# Changes to a minibinder against the chaperone YscW

The target is the type III secretion system lipoprotein chaperone YscW from Cohaesibacter.

Target sequence: MTLAYEDLKKADLPIGPFPSPYGSEPEGNLFESLVNSQLHGEVYTSGVVRLPKGAMLELRLLDISLGDCRSVTLSKRTILKAKRLPMRFGIPYDREEIRRAHTYSISGTIHADGRLLYANRTAHLVFTDSNFSFVRLCLTPVD

Starting minibinder: QLTEKQRKFLEKNLKKFLEIAKKGKTSKEDVKLLNEMNEAFGLQDQDDYEDFLKAYEEVAKNR

Predicted starting complex, target first:
């Protein structure tokens, strides 16, 4: 599925996957809802890597204030057809769950055929400065 | 083109999606629904998701 935002912006009716069942322009749009409500980033490794067919990326946003072994999953995103690294991602999260005194991280794993291929080696902290900017998450091979 | 399942999902939830877009904030229930939306519309494929993001980034530059 390929989306052109200019087409979405101009359309009174959906250009799949964005229908308008009421025949009038909505006051907001689903495109912005899907994008603006997420933490954005890129998972990467050394160089460009092609992944096996059916590889799956799983990302988790974690509260690790009590340590990694007592982490709480705030959000999970799965990409079922992960094809190559680097790979862009977004993960939705509840902004009201984020507390100043808490420590948060993002974790990523790549599996294929039930085997773990890549994971982040160490905790990658997020929400640590005034810029909630683009996350760059390094995944390393698991051999 | 939308499948029948995708169309029914949107018809059921369209009002809530529009409310989420309008308010610009998310709740825990909204996060769950957005994840279901991502699954329903095939944004679980890297190529489709990256094309979606490129389209968004183009529009964001023009806002």
């Amino acid at each position: 599925m390929t989306l052109a935002y200019e087409d979405l912006k101009k359309a009174d009716l959906p250009i799949g996957p964005f229908p308008s069942p009421y025949g009038s322009e909505p006051e907001g749009n689903l495109f912005e809802s899907l994008v603006n409500s997420q933490l954005h980033g890129e998972v990467y490794t050394s160089g460009v890597v092609r992944l096996p067919k059916g590889a799956m990326l799983e990302l988790r946003l974690l509260d690790i204030s009590l340590g990694d072994c007592r982490s709480v999953t705030l959000s999970k995103r799965t990409i079922l057809k992960a094809k190559r690294l680097p790979m862009r991602f977004g993960i939705p999260y509840d902004r009201e769950e984020i507390r100043r005194a808490h420590t948060y991280s993002i974790s990523g794993t790549i599996h294929a055929d039930g085997r773990l291929l890549y994971a982040n080696r160490t905790a990658h902290l997020v929400f640590t400065d005034s810029n909630f900017s683009f996350v760059r998450l390094c995944l390393t091979p698991v051999d | 083109q939308l499948t029948e399942k995708q169309r029914k999902f949107l018809e059921k939830n369209l009002k809530k999606f529009l409310e989420i877009a309008k308010k610009g904030k998310t709740s825990k229930e909204d996060v769950k629904l957005l994840n279901e939306m991502n699954e329903a519309f095939g944004l679980q494929d890297q190529d489709d998701y990256e094309d979606f993001l490129k389209a968004y980034e183009e529009v964001a530059k023009n806002r």

All structures and binding changes here are computed by a model, and none is measured.

## E11->K

Binder E11, in helix 1, has no steady contact with the target. Reversing its charge gives a worse binder in the prediction. The model cannot place this mutant reliably, which the contacts do not explain. The starting sequence remains the working design.

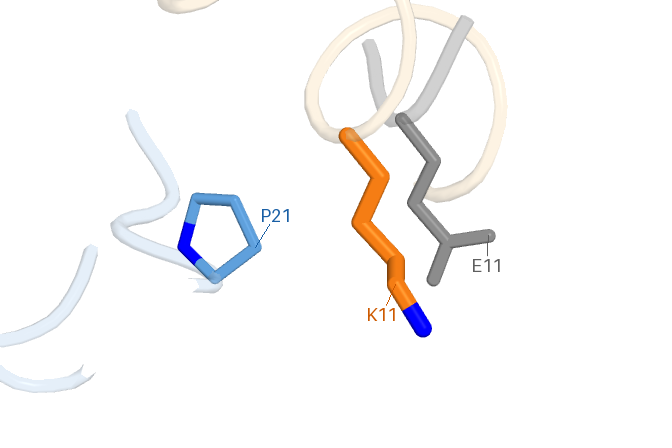
E11->K near target P21, laid onto the earlier pose, with the old side chain gray, the new one orange and the target's residues blue. Each close-up shows one of several predicted models, with close polar atoms joined by dashes; some don't hold up in repeat predictions, and the text doesn't count them.

## N38->Q + D48->I

Binder N38, in helix 2, rests against target R77, while D48, in helix 3, grazes target M1. Following these changes, predicted binding is enhanced, and the mutant becomes the working design.

Binder Q38 hydrogen-bonds to target R77 and also reaches target L34, whereas I48 only brushes target L3. Glutamine's extra methylene plausibly brings its amide within bonding range of the arginine, though neither change is tested alone.

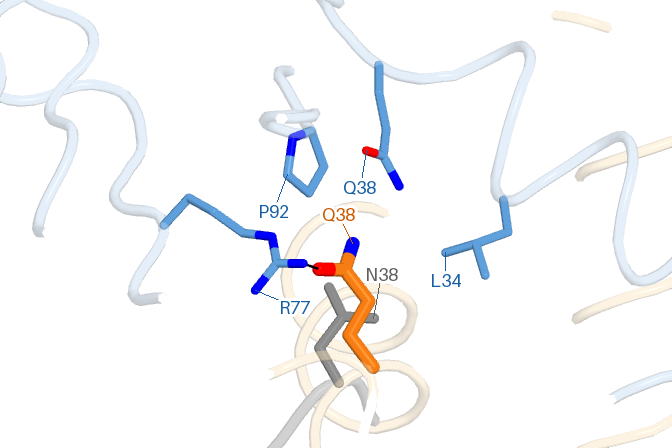
N38->Q with target L34, Q38, R77 and P92.

## L14->F + L34->Q + Q46->I

Binder L14 (helix 1) lies against target I15, and binder L34 (helix 2) against target L34. Binder Q46 (helix 3) hydrogen-bonds to the backbone of target K81, K83 and R84 and leans on target R84 and M87.

The mutant is predicted to engage the target far less strongly than the working design, and has no dependable pose. Isoleucine cannot make side-chain hydrogen bonds, and glutamine brings polarity to a leucine pairing. Either could be costly.

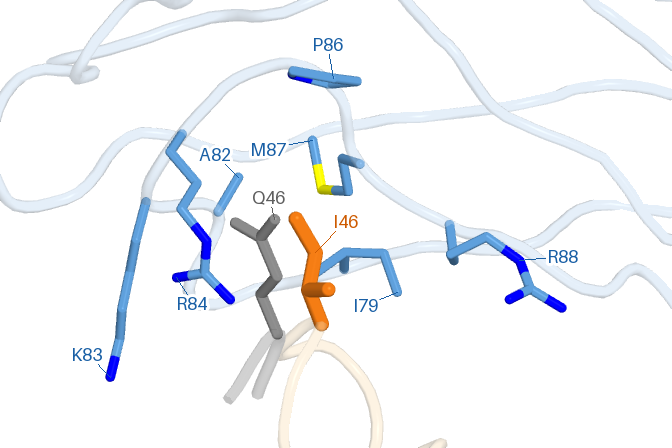
Q46->I laid onto the earlier pose, near target K83, R84 and M87.

## L18->Y + L34->Q + M37->R

Binder L18, in helix 1, skims target N29 and L30. In helix 2, L34 meets target L34, and M37 covers target L30 and F31. These changes are predicted to weaken binding greatly, and the binder's position becomes uncertain.

An amide and a positive charge probably suit this nonpolar patch poorly. L34->Q is shared with the previous mutant, making it a suspect without isolating it.

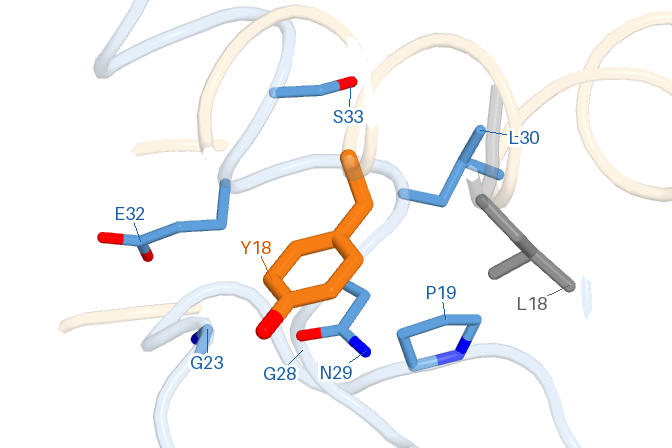
L18->Y laid onto the earlier pose, near target N29, L30 and S33.

## L10->I + D45->S

Binder L10, in helix 1, contacts target L13 and L30. D45, in the loop before helix 3, lies along target K81 and forms a salt bridge with target K83. The predicted binding outlook is strongly negative, with no trustworthy pose. Serine cannot keep the salt bridge, but the accompanying change could equally be responsible.

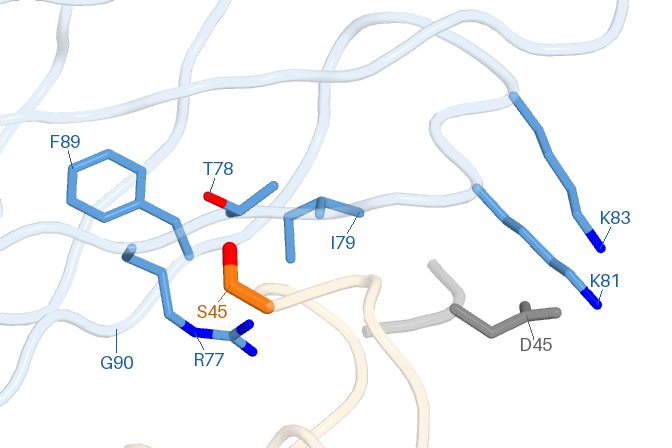
D45->S laid onto the earlier pose, near target R77, K81 and K83.

## L10->I

Here binder L10, against target L13 and L30, changes alone. The model says this weakens the interface severely, again leaving the pose unresolved.

Isoleucine branches closer to the backbone than leucine and may fit poorly among this design's neighboring side chains. Since it is enough to cause a large predicted loss, the previous mutant says little about D45->S.

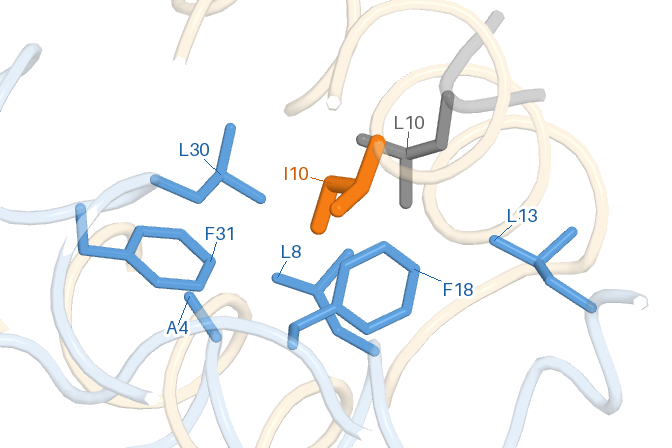
L10->I laid onto the earlier pose, near target L13, L30 and F31.

## L14->I

The same substitution is made at binder L14, which touches target I15. The prediction is essentially no change in binding, so the working design stands. I14 makes no lasting contact, and binder L10 slips off target L13, suggesting that these contacts contribute little.

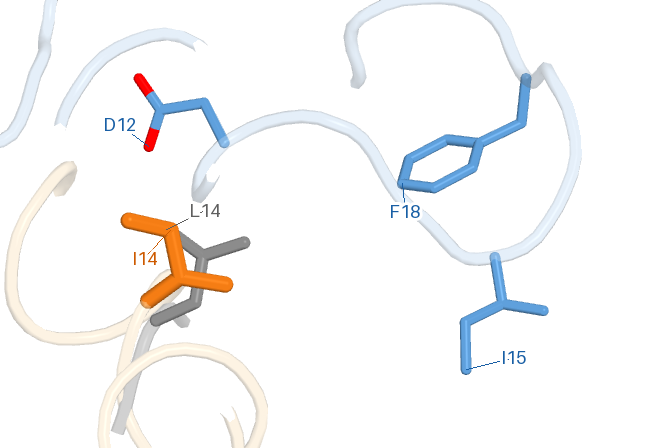
L14->I with target D12, I15 and F18.

## K28->L + F52->V

Binder K28, in helix 2, has a backbone hydrogen bond to target D94 and a salt bridge with target E97. F52, in helix 3, sits against target F31, L34 and V35.

Following both changes, predicted binding is sharply reduced, and no reliable complex emerges. Leucine gives up the charge pair, while valine is probably too small to fill the ring's place. Their shares cannot be separated.

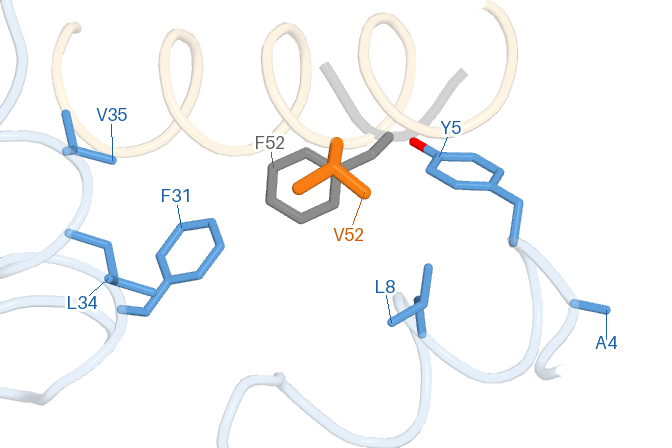
F52->V laid onto the earlier pose, near target F31, L34 and V35.

## E58->D

Binder E58, in helix 3, has no stable partner on the target. The mutant is predicted to engage the target about as strongly as the working design, which is retained. D58 also stays clear, although binder M37 loses target F31. Shortening an unengaged side chain while keeping its charge apparently matters little.

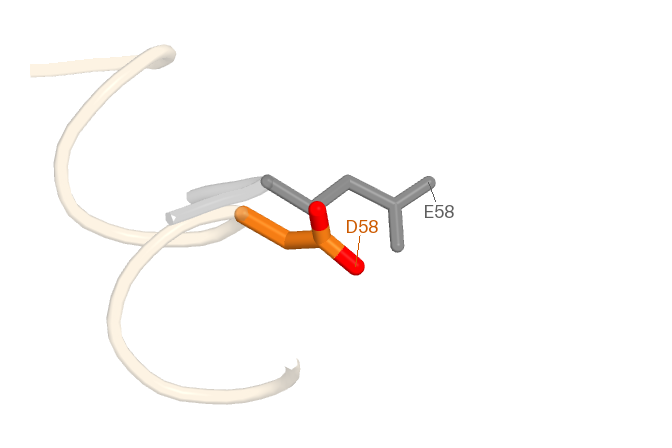
E58->D, with no target residue close enough to be drawn.

## S27->G

Binder S27, in the loop before helix 2, only grazes target D94. This change is predicted to leave binding roughly as it is, and is not kept.

G27 makes the same light contact. Binder T26 gains a hydrogen bond to the backbone of target Y93, and binder A55 and V59 reach target Y5, while contacts with target I15, F31 and L34 fade. The serine hydroxyl seems dispensable here.

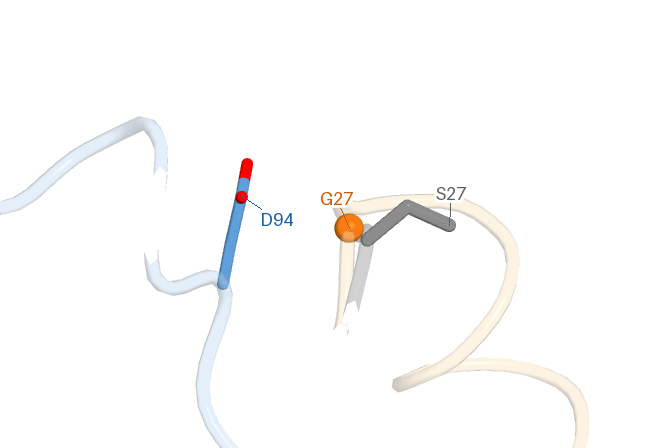
S27->G beside target D94.

## L2->A + L18->I + R63->L

Near the binder's N-terminus, L2 touches target L8 and A11. Binder L18 brushes target N29 and L30, and the C-terminal R63 rests on target Y22.

The computed outlook for binding is very poor, and the model finds no convincing placement. Alanine offers less nonpolar surface and leucine removes a terminal charge, but the contacts do not single out a cause.

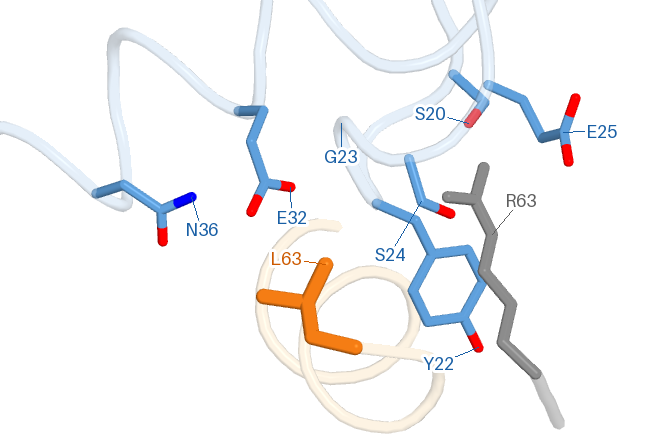
R63->L laid onto the earlier pose, near target Y22, E25 and E32.

## V31->I + A55->M + Y56->F

Binder V31, in helix 2, nestles against target P92, Y93 and D94. In helix 3, A55 has no steady contact, while Y56 hydrogen-bonds to target E32 and touches target V35.

The model says the combination greatly weakens the interface, and its pose is unreliable. Larger side chains at 31 and 55 may crowd the fit. Phenylalanine also lacks tyrosine's hydroxyl, though that loss is not isolated.

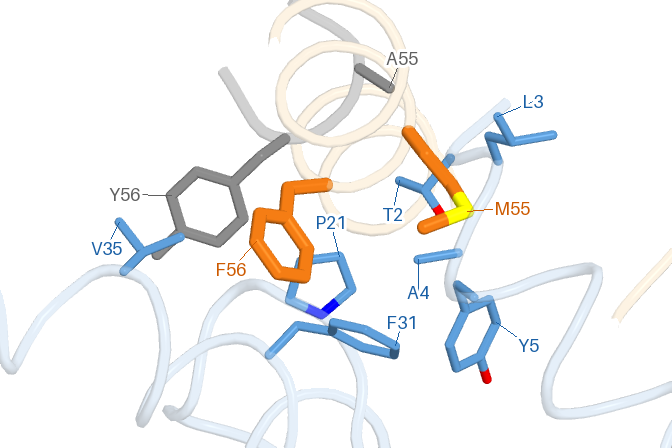
Y56->F + A55->M laid onto the earlier pose, near target Y5, F31 and V35.

## F41->Y + Q44->L

Binder F41, in helix 2, contacts target L8. In the following loop, Q44 lies on target L80 and makes backbone-to-backbone hydrogen bonds with target L80 and K81. The result is a worse predicted binder.

The pose shifts: Y41 loses steady contact, and L44 only skims target K81. Binder G42 and L43 take over at target L80, while helix 1 loses contacts with target L13, I15 and L30. The added hydroxyl may be unwelcome on a nonpolar surface, or leucine may alter how the loop sits.

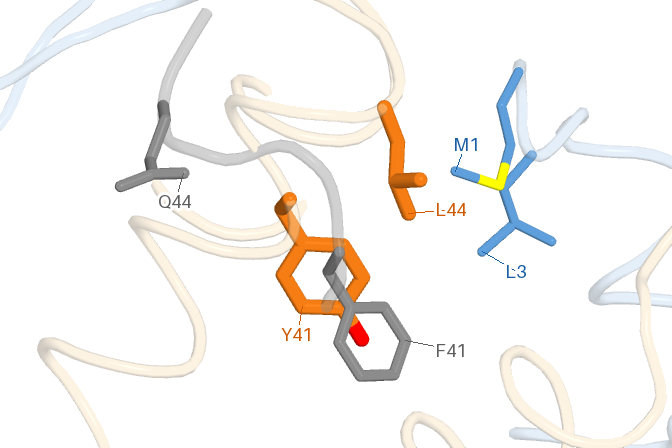
Q44->L + F41->Y with target M1 and L3, the old binder laid onto the new pose.

## K25->P

Binder K25, in the loop between helices 1 and 2, lightly touches target E96. Following K25->P, predicted binding is greatly enhanced, and this becomes the working design.

P25 rests against target S37 and makes a backbone hydrogen bond with the backbone of target R95. Binder T26 moves from target S37 to E96, and binder S27 replaces K28 in bonding to target D94. Proline restricts backbone rotation, so it probably holds the loop in a shape that presents its carbonyl to the target.

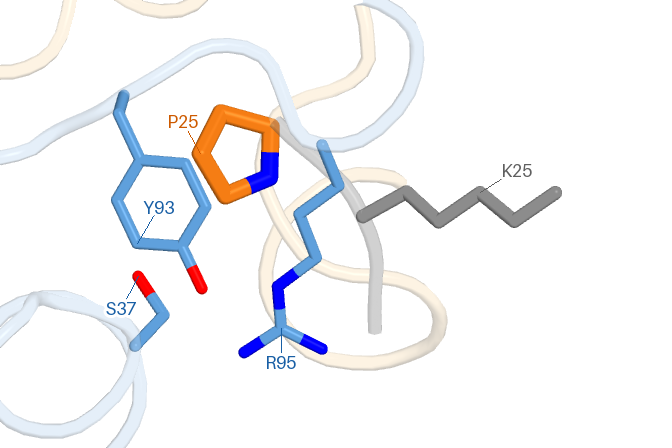
K25->P with target S37, Y93 and R95, the old binder laid onto the new pose.

## F17->I + I48->D + Y56->L

Binder F17, in helix 1, lies on target L30. In helix 3, I48 now touches target M1, and Y56 rests against target E32. The mutant is expected to engage the target much less strongly than the working design, and cannot be placed with confidence. Losing the broad ring over target L30 is one possible cause among the three changes.

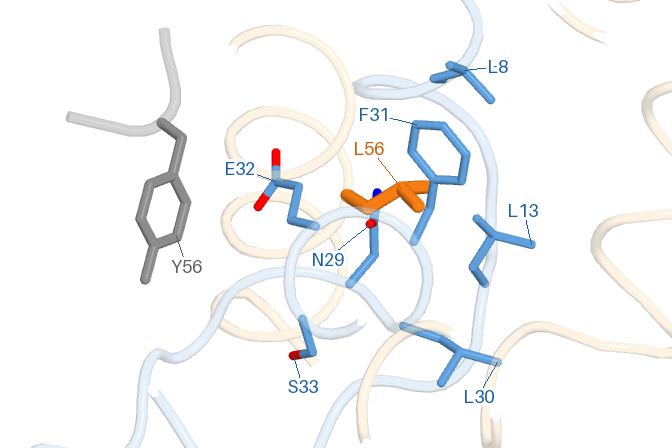
Y56->L laid onto the earlier pose, near target L8, F31 and E32.

## I20->Y + K28->Y

Binder I20, in helix 1, brushes target S37, and binder K28 pairs with target E97. The two tyrosines are predicted to weaken binding substantially.

Y20 only grazes target S33 and S37, and Y28 skims target D94 with no salt bridge. Helix 3 gains some nonpolar contacts, while binder L2 and M37 lose theirs with target L8 and F31. The rings seem to add bulk without finding a pocket.

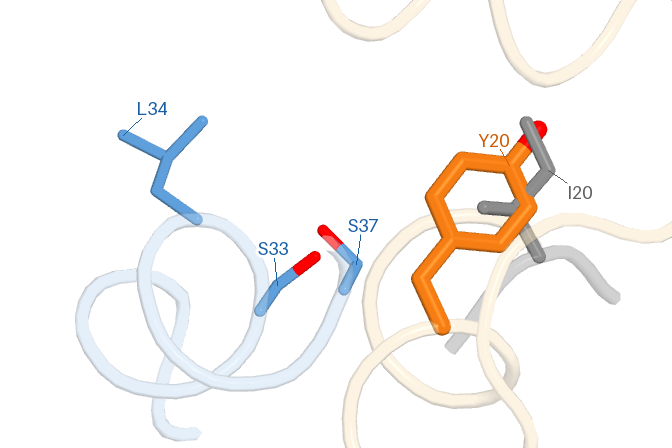
I20->Y with target S33, L34 and S37.

## L14->F + L34->A + D47->A

Binder L14 now touches target P14, and binder L34 spans target L34 and P92. D47, in helix 3, forms salt bridges with target K83 and R84. The modelled binding outlook is strongly negative.

The pose moves, and F14 finds no steady partner. A34 keeps target P92 but not target L34, and A47 merely brushes target K83. Giving up nonpolar bulk and charge pairing together is a likely explanation.

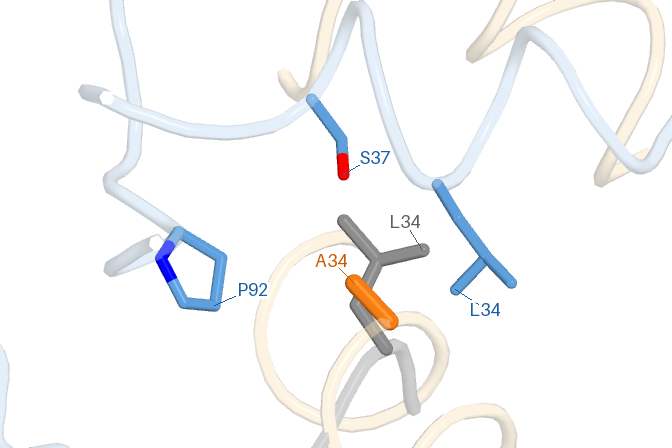
L34->A with target L34, S37 and P92.

## L18->K

Binder L18 now sits against target F18. The model says lysine leaves the interface about as strong, and the working design stays. K18 makes no steady contact, and binder L2 loses target L8. Position 18 probably lies at the rim, where a charge can face solvent.

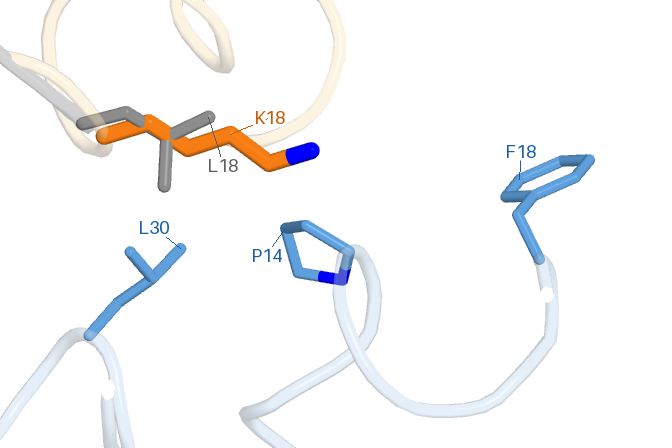
L18->K with target P14, F18 and L30.

## L10->I + I48->D + Y56->L

Binder L10 contacts target L13, binder I48 touches target M1, and binder Y56 lies against target E32. Together the changes give a better predicted binder, which becomes the working design.

I10 now meets target F31, and L56 settles among target L8, F31, E32 and V35. D48, the starting residue restored, only grazes target T2. The salt bridge from binder K28 to target E97 is lost.

L10->I was damaging alone in an earlier design, and the other two changes fared badly alongside F17->I, so context matters. I10 and L56 may complement each other around target F31, although no mutant isolates this.

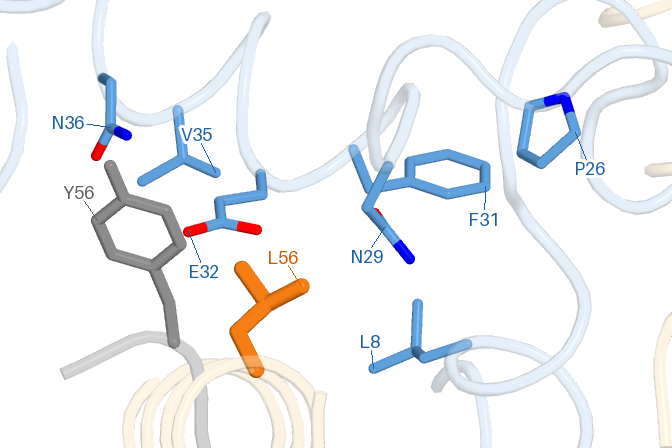
Y56->L with target L8, F31, E32 and V35.

## The final design and what the target favors

The last mutant is the best overall, with a confidently modelled interface and far better predicted binding than the start. It carries L10->I + K25->P + N38->Q + Y56->L.

Final sequence: QLTEKQRKFIEKNLKKFLEIAKKGPTSKEDVKLLNEMQEAFGLQDQDDYEDFLKALEEVAKNR

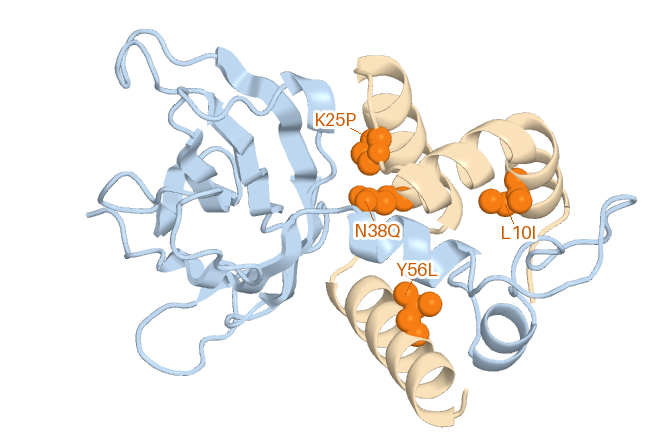
The final complex, with the target pale blue, the binder pale orange and side chains that differ from the start as orange spheres.

The predictions favor nonpolar cover over target L3, L8, L30, F31, L34 and V35. The binder supplies it with phenylalanines at 17, 41 and 52 and with I10, L34, M37 and L56, while its V31 fits against target P92 and Y93. Proline at binder position 25, bonding to the backbone of target R95, is the only change shown to help alone.

The target's basic stretch appears to want polar partners. Binder Q38 bonds to target R77, and binder Q44 and Q46 to the backbone between target L80 and R84. The acidic binder residues D45, D47 and E50 pair with target K83 and R84.

The predictions discourage shrinking the central nonpolar residues or making them polar, stripping the polar groups at binder positions 46 and 47, and placing tyrosines at 20 and 28, though this evidence comes from combined changes. Binder positions 14, 18, 27 and 58 tolerate the single substitutions tried. Lysine at 11 is disfavored, and isoleucine at 10 is favored only in the context of the final design.